Nanobody designs against a DUF7768 domain-containing protein

The target was a DUF7768 domain-containing protein from an unclassified Butyrivibrio.

Target sequence, possibly a single domain: MSRPLAYVTSAWSEDDIEAKETAIKYCRRLYQAGYSPICPLLLQKEFLDDDDNKEHKDRIDMAEELLRRSRVVVVCGKATDENVKTDIALAKRLGIVSTTLDGILNVDKKTK

Starting nanobody, numbered sequentially along the chain like the target: EVQLVESGGGLVQAGGSLRLSCVASGIDIADDLMAWYRQPPGNERDWVATIQGRHTFYADSVKGRFTVSRDNAKNTLYLQMNSLEPEDTATYYCWDVVDDIWGQGTLVTVSS

Predicted complex (target, then binder):
């Protein structure tokens, strides 16, 4: 059974440990709902220096490539920072559907 | 100034209906990912519904009774609430996920 890609975007915080722990929980919930979650906070941000102009641009280019392959962008949490706003804007430009975590988790239970 | 203003709340008997409005000023919500949340007295905000384009998502507790919609010409998000139950008593908030703006809320009280 196919597991569609779900691009996880959530607000970052100055506390990287707490932000990562929360992102892991979001990804776990999406996995349990039948998705293949991918989360830049748990991936590219671990090995790229976002303060370096070239590496920041490369991270955005990588995010665009991931979004092109994603079924959906899932906004997780109840706050939206500039990182989340950027991801939503990019998804909109690419024609990729965006929704909230609460919204996507209830779709599979009762389809209209 | 940028704001969302909810209206349409009030006191209604169980089994009744209400239509909530969320009017946006200073921003255009036509293409935005939007959501309705509610906060029962003494509790945290609970998700009610999410809308993106023509895609709508509902919490199980309101599915079939509530309908979220949008009138782009009026820059307004709606929540039609039918078959109201006392458990629907809460302050209802709209959220523009894209711009990260919450309204101030409108109180709905459902009496038995």
């Amino acid at each position: 059974m196919s597991r569609p890609l779900a691009y996880v975007t959530s607000a970052w915080s100055e506390d990287d440990i707490e932000a990562k722990e929360t992102a892991i929980k979001y990804c776990r919930r999406l996995y349990q709902a039948g998705y293949s979650p991918i989360c830049p906070l748990l991936l590219q941000k671990e090995f790229l220096d976002d303060d370096d102009n070239k590496e920041h641009k490369d991270r955005i280019d990588m995010a665009e490539e991931l979004l092109r392959r994603s079924r959906v962008v899932v906004v997780c949490g109840k706050a939206t920072d500039e990182n989340v706003k950027t991801d939503i804007a990019l998804a909109k430009r690419l024609g990729i559907v965006s929704t909230t975590l609460d919204g996507i988790l209830n779709v599979d239970k009762k389809t209209k | 100034e940028v704001q969302l203003v909810e209206s349409g709340g009030g006191l209604v008997q169980a089994g009744g209906s209400l239509r909530l409005s969320c009017v946006a000023s200073g921003i255009d919500i036509a293409d935005d990912l939007m959501a309705w949340y509610r906060q029962p007295p003494g509790n945290e905000r609970d998700w009610v519904a999410t809308i993106q384009g023509r895609h709508t998502f509902y919490a199980d507790s309101v599915k079939g009774r509530f309908t979220v919609s949008r009138d782009n010409a009026k820059n307004t998000l709606y929540l039609q609430m039918n078959s109201l139950e006392p458990e629907d008593t809460a302050t209802y908030y709209c959220w523009d996920v894209v711009d990260d703006i919450w309204g101030q809320g409108t109180l709905v009280t459902v009496s038995s």

All structures and outcomes are in silico predictions rather than measurements, with binding judged by a model's score for the interface.

The edit F57→W, in the binder's CDR2, raised computed binding. The starting design had not been placed reliably on the target, whereas W57 lay against target V97, T99, G103 and V107. These residues offer a largely nonpolar surface, and glycine leaves room for a ring to approach the backbone, so the broad indole probably covered the patch better than a phenyl ring could. This design became the running best.

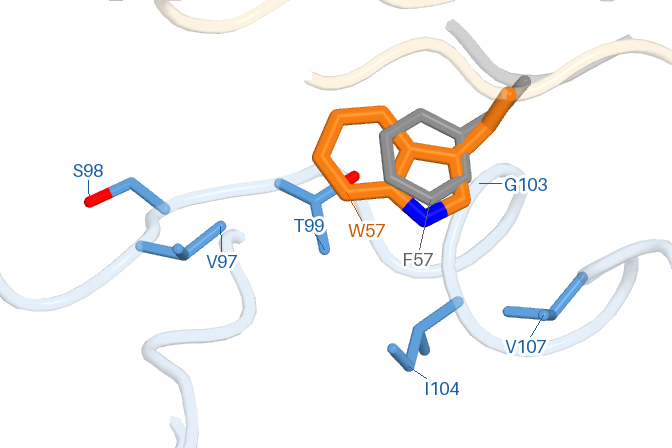
F57→W near target V97, T99, G103 and V107, with the old side chain gray, the new one orange and target residues blue. Throughout, dashed lines are the polar contacts of just the one model drawn; the description keeps to bonds found in a majority of the models.

With V98→T in CDR3, computed binding was essentially unchanged. Threonine, similar in shape to valine, kept the contact with I88 on a target helix, although binder Q52 lost its hydrogen bond to the backbone of target S98. The position appeared to tolerate a hydroxyl without benefiting from it, and V98 was retained.

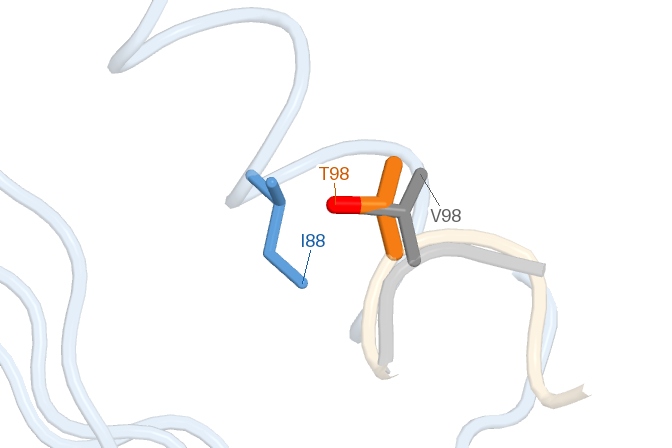
V98→T beside target I88.

The CDR3 edit W95→T scored about level with the running best. The tryptophan had rested against target K78, while threonine made no consistent contact. A backbone hydrogen bond to target T80 also passed from binder V97 to binder V98, suggesting that a small shift of the loop compensated for the missing ring. The edit was not kept.

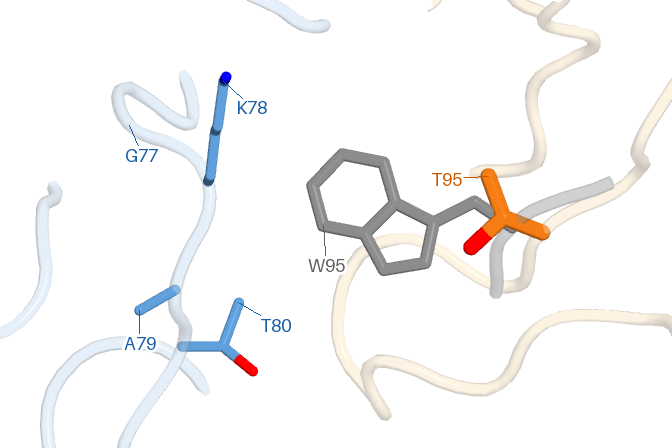
W95→T by target G77, K78, A79 and T80.

Computed binding fell sharply with W57→N. The indole's contacts with target V97, T99, G103 and V107 gave way to a complex that could not be modelled with confidence. A short, polar amide was presumably a poor cover for this nonpolar patch, and W57 stayed.

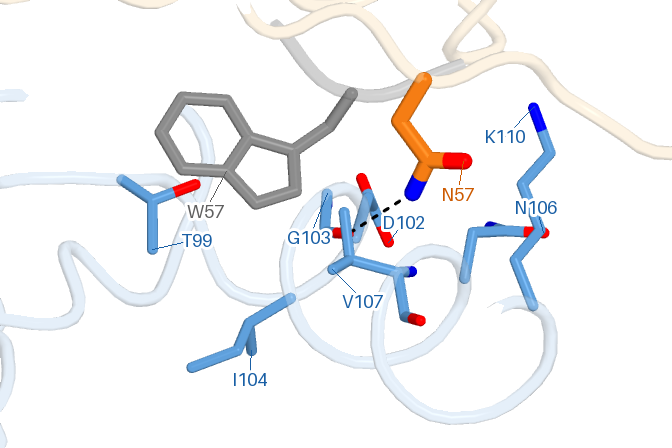
W57→N with target T99, G103, V107 and neighboring residues.

The design carrying W57→Y was inferior by the score. Although tyrosine is aromatic, it gave no dependable binding arrangement in place of the tryptophan's fit against target V97, T99, G103 and V107. Together with the original phenylalanine, this suggested that a single ring was insufficient and that the size or shape of the indole mattered.

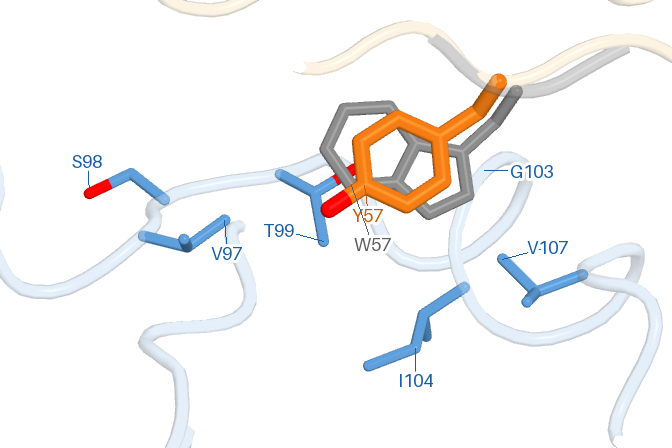
W57→Y near target V97, T99, G103 and V107.

D100→Y, in CDR3, lowered computed binding. Aspartate had sat against target T80, whereas tyrosine lay along K78 and A79 of the same target loop and formed a hydrogen bond to the K78 backbone. These new contacts did not account for the decline, though giving up T80 to accommodate a bulky ring may have contributed. The edit was dropped.

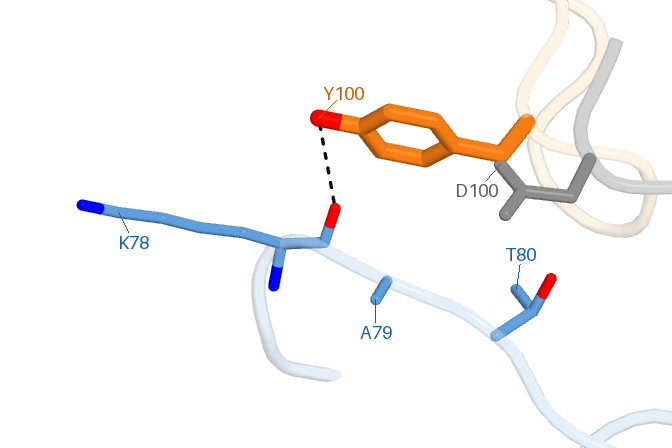
D100→Y beside target K78, A79 and T80.

In CDR1, L33→F gave a design that was far inferior by the score. Leucine had fitted against S98 and T99 on a target strand, and with phenylalanine the binder's placement became uncertain. Both side chains are hydrophobic, so the likelier difficulty was a larger, more rigid group in a space suited to leucine. L33 was kept.

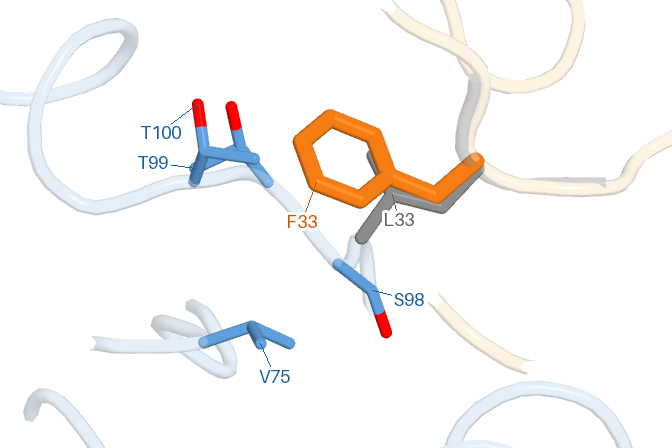
L33→F, with the variant laid onto the earlier design's pose, near target V75, S98, T99 and T100.

Computed binding went down with T50→V in CDR2. Binder T50 had formed a hydrogen bond with target T100, and the valine design had no well-defined position on the target. Valine preserves the branched shape but replaces the hydroxyl with a methyl group, so the loss of that bond was a plausible cause. The running best stood.

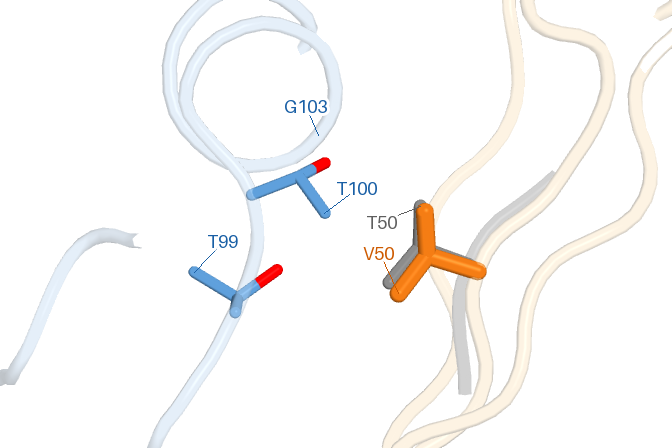
T50→V near target T99, T100 and G103.

T50→S brought a large drop in computed binding. Serine retained a hydroxyl that could in principle have bonded to target T100 as threonine did, yet no reliable complex emerged. The two substitutions together suggested that both parts of threonine were needed, the hydroxyl for bonding and the methyl group perhaps for orienting it or filling space. T50 remained.

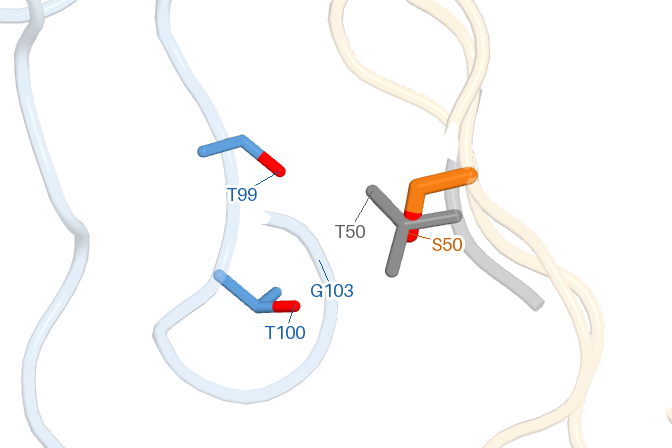
T50→S near target T99, T100 and G103.

By the score, W57→D was inferior to the running best. Aspartate only grazed target V107, where tryptophan had also covered V97, T99 and G103, and binder T50 lost its hydrogen bond to target T100. New contacts appeared between binder D100 and target A79 and between binder W102 and target K78. These evidently did not make up for leaving the nonpolar patch uncovered, and the edit was discarded.

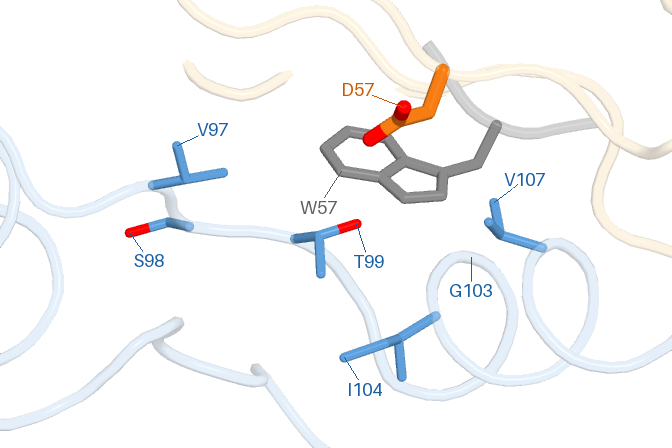
W57→D near target V97, T99, G103 and V107.

The CDR1 edit D32→V sent computed binding steeply down. Aspartate had formed a salt bridge with K92 on a target helix, and the valine design could not be positioned with confidence. Valine offers the lysine no opposing charge, which may explain the result, although an effect on the shape of CDR1 could not be excluded. D32 was preserved.

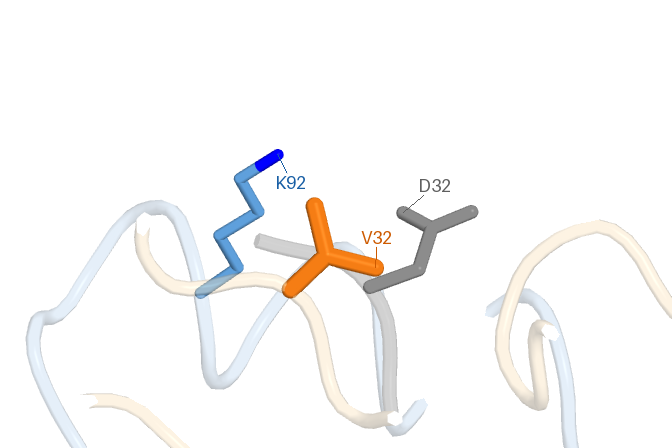
D32→V beside target K92.

With Q52→V in CDR2, computed binding declined. Glutamine had rested on target S98 and formed a hydrogen bond to its backbone, whereas valine left the arrangement of the complex in doubt. A hydrocarbon side chain cannot satisfy an exposed backbone group, so this part of the strand seemed to call for a polar partner. The edit was not adopted.

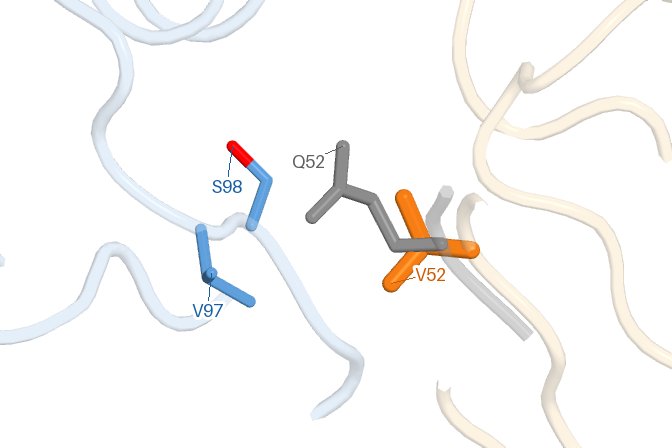
Q52→V near target V97 and S98.

W57→E also reduced computed binding. No trustworthy placement replaced the one in which tryptophan covered target V97, T99, G103 and V107. Glutamate reaches farther than aspartate, but it likewise brings a charge and no broad flat face, which probably made it unsuitable for this surface. W57 again stayed.

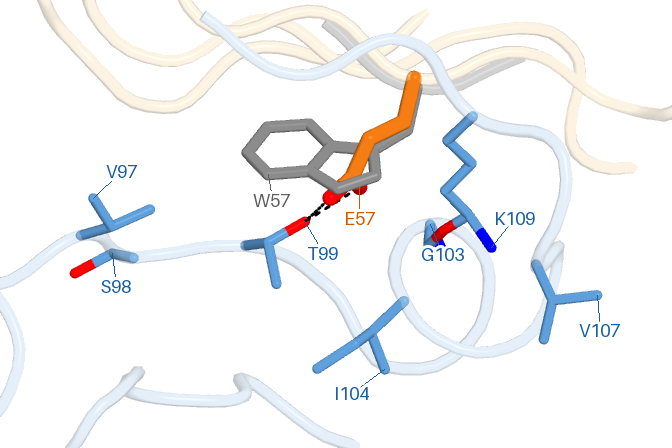
W57→E with target V97, T99, G103, V107 and K109.

Computed binding went up with D100→N. Aspartate had simply lain against target T80, while asparagine contacted both A79 and T80 and formed a hydrogen bond to the T80 backbone. Binder W95 also gained contact with target A79, although binder Q52 lost its bond to the backbone of target S98. Asparagine is about the size of aspartate but is neutral and can donate hydrogen bonds, which probably let it settle closer to the loop without the bulk of tyrosine. This design, F57→W + D100→N, became the running best.

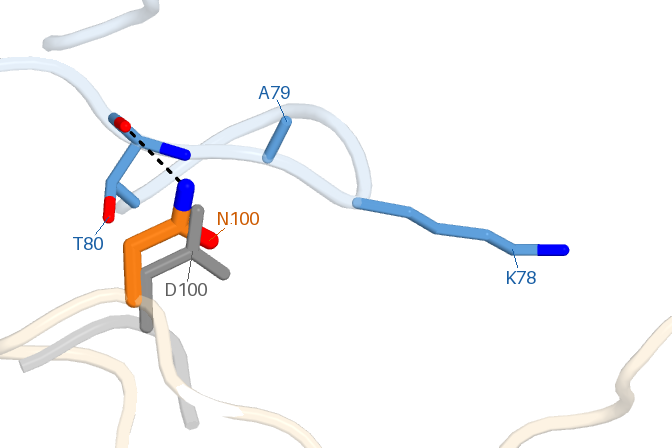
D100→N beside target K78, A79 and T80.

Adding Q52→N gave a design that was superior by the score. In the running best, glutamine had touched target S98 without bonding to it, and asparagine restored the hydrogen bond to that residue's backbone. With one fewer methylene group, the amide may have been held at a better distance from the strand and with less freedom to move. The edit was carried forward into a new running best.

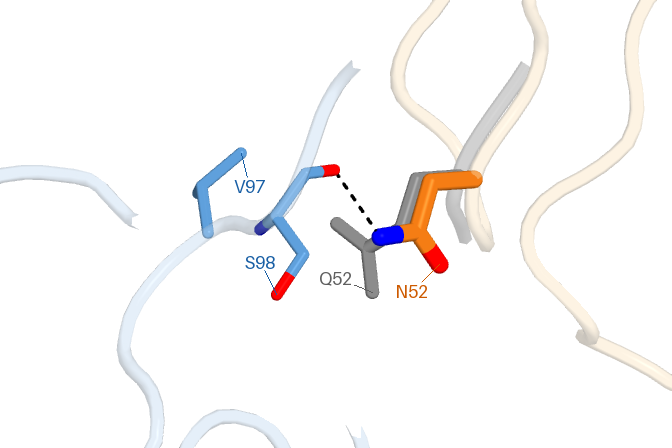
Q52→N near target V97 and S98.

Y58→F made no appreciable difference to computed binding. Both rings at this CDR2 position had only marginal contact with target N106, so the tyrosine hydroxyl appeared to contribute little to the interface. Y58 was left in place.

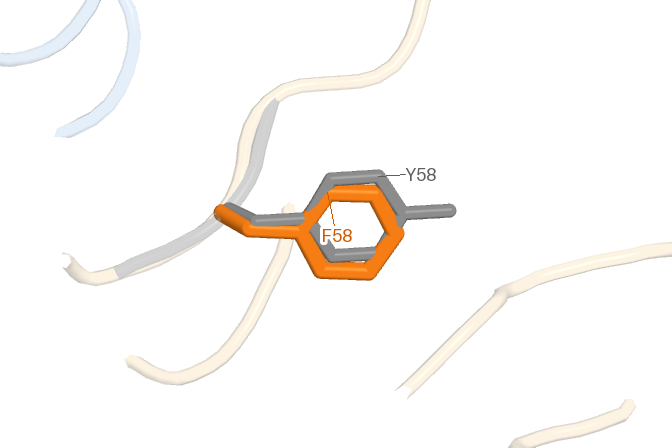
Y58→F, with no target residue close enough to be drawn.

The design with N52→S was inferior by the score. Serine still formed the hydrogen bond that asparagine had made to the backbone of target S98. Elsewhere, binder K63 gained a bond to the backbone of target N106, while binder W102 lost its packing against target K78. The local contact did not explain the decline, though the shorter side chain may have kept its bond at the cost of a small shift of the whole binder. N52 was retained.

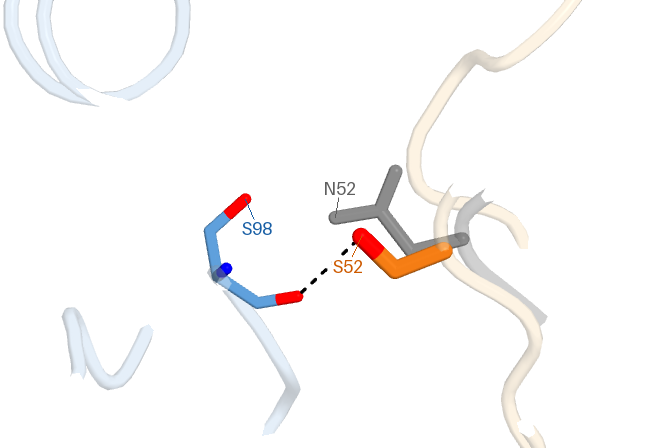
N52→S beside target S98.

Computed binding dropped markedly with W95→Y. Tryptophan had by then lain across target K78, A79 and T80, which tyrosine only brushed. Binder Y37 also lost contact with target K78, binder V98 lost contact with target K85, and binder N100 lost its bond to the backbone of target T80. Since threonine had been tolerated here in an earlier design, the loss of the indole alone was an incomplete explanation. Tyrosine may have disturbed its neighbors, or W95 may have become more important once N100 was present. The edit was not kept.

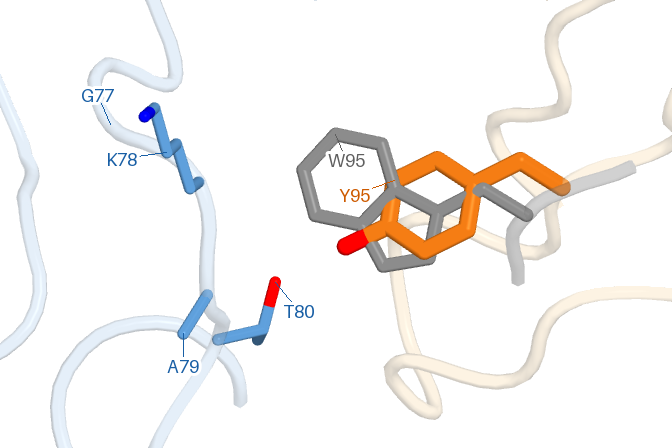
W95→Y by target G77, K78, A79 and T80.

The best design overall carried Q52→N + F57→W + D100→N. Its computed binding was far above that of the starting design, and its interface was predicted with moderate confidence.

Final nanobody sequence: EVQLVESGGGLVQAGGSLRLSCVASGIDIADDLMAWYRQPPGNERDWVATINGRHTWYADSVKGRFTVSRDNAKNTLYLQMNSLEPEDTATYYCWDVVDNIWGQGTLVTVSS

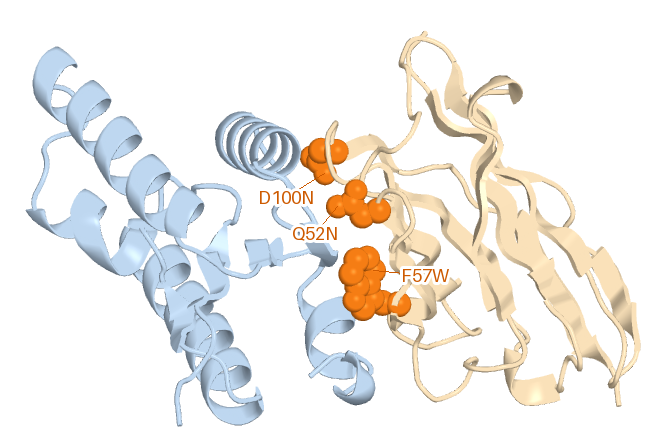
The whole final complex, with the target pale blue, the binder pale orange and the side chains that differ from the start as orange spheres.

The predictions favored a binder that covered the target's nonpolar patch and matched the adjoining strand with precisely sized side chains. Tryptophan at binder position 57 suited target V97, T99, G103 and V107, flanked by binder H55 on target V97 and framework W47 on target D102, G103 and N106. Along the strand, the preferred binder residues were leucine at 33 against target S98 and T99, threonine at 50 bonded to target T100, and asparagine at 52 bonded to the backbone of target S98.

At the target's K78 to T80 loop, the predictions favored backbone hydrogen bonds, supplied by the binder's compact, neutral N100 and by its R45, V97 and W102, with binder Y37 and W95 lying against the loop. On the nearby helix, binder V98 met target K85 and I88, and binder D99 formed a salt bridge with K85. Aspartate was also preferred to valine at binder position 32, although its earlier salt bridge with target K92 was not among the final contacts.

The substitutions to avoid, by these predictions, were single rings and small or charged polar residues at binder position 57, phenylalanine at 33, valine or serine at 50 and 52, and tyrosine at 95 or 100. Threonine at 95 or 98 and phenylalanine at 58 were tolerated in the designs where they were tried, but brought no computed gain.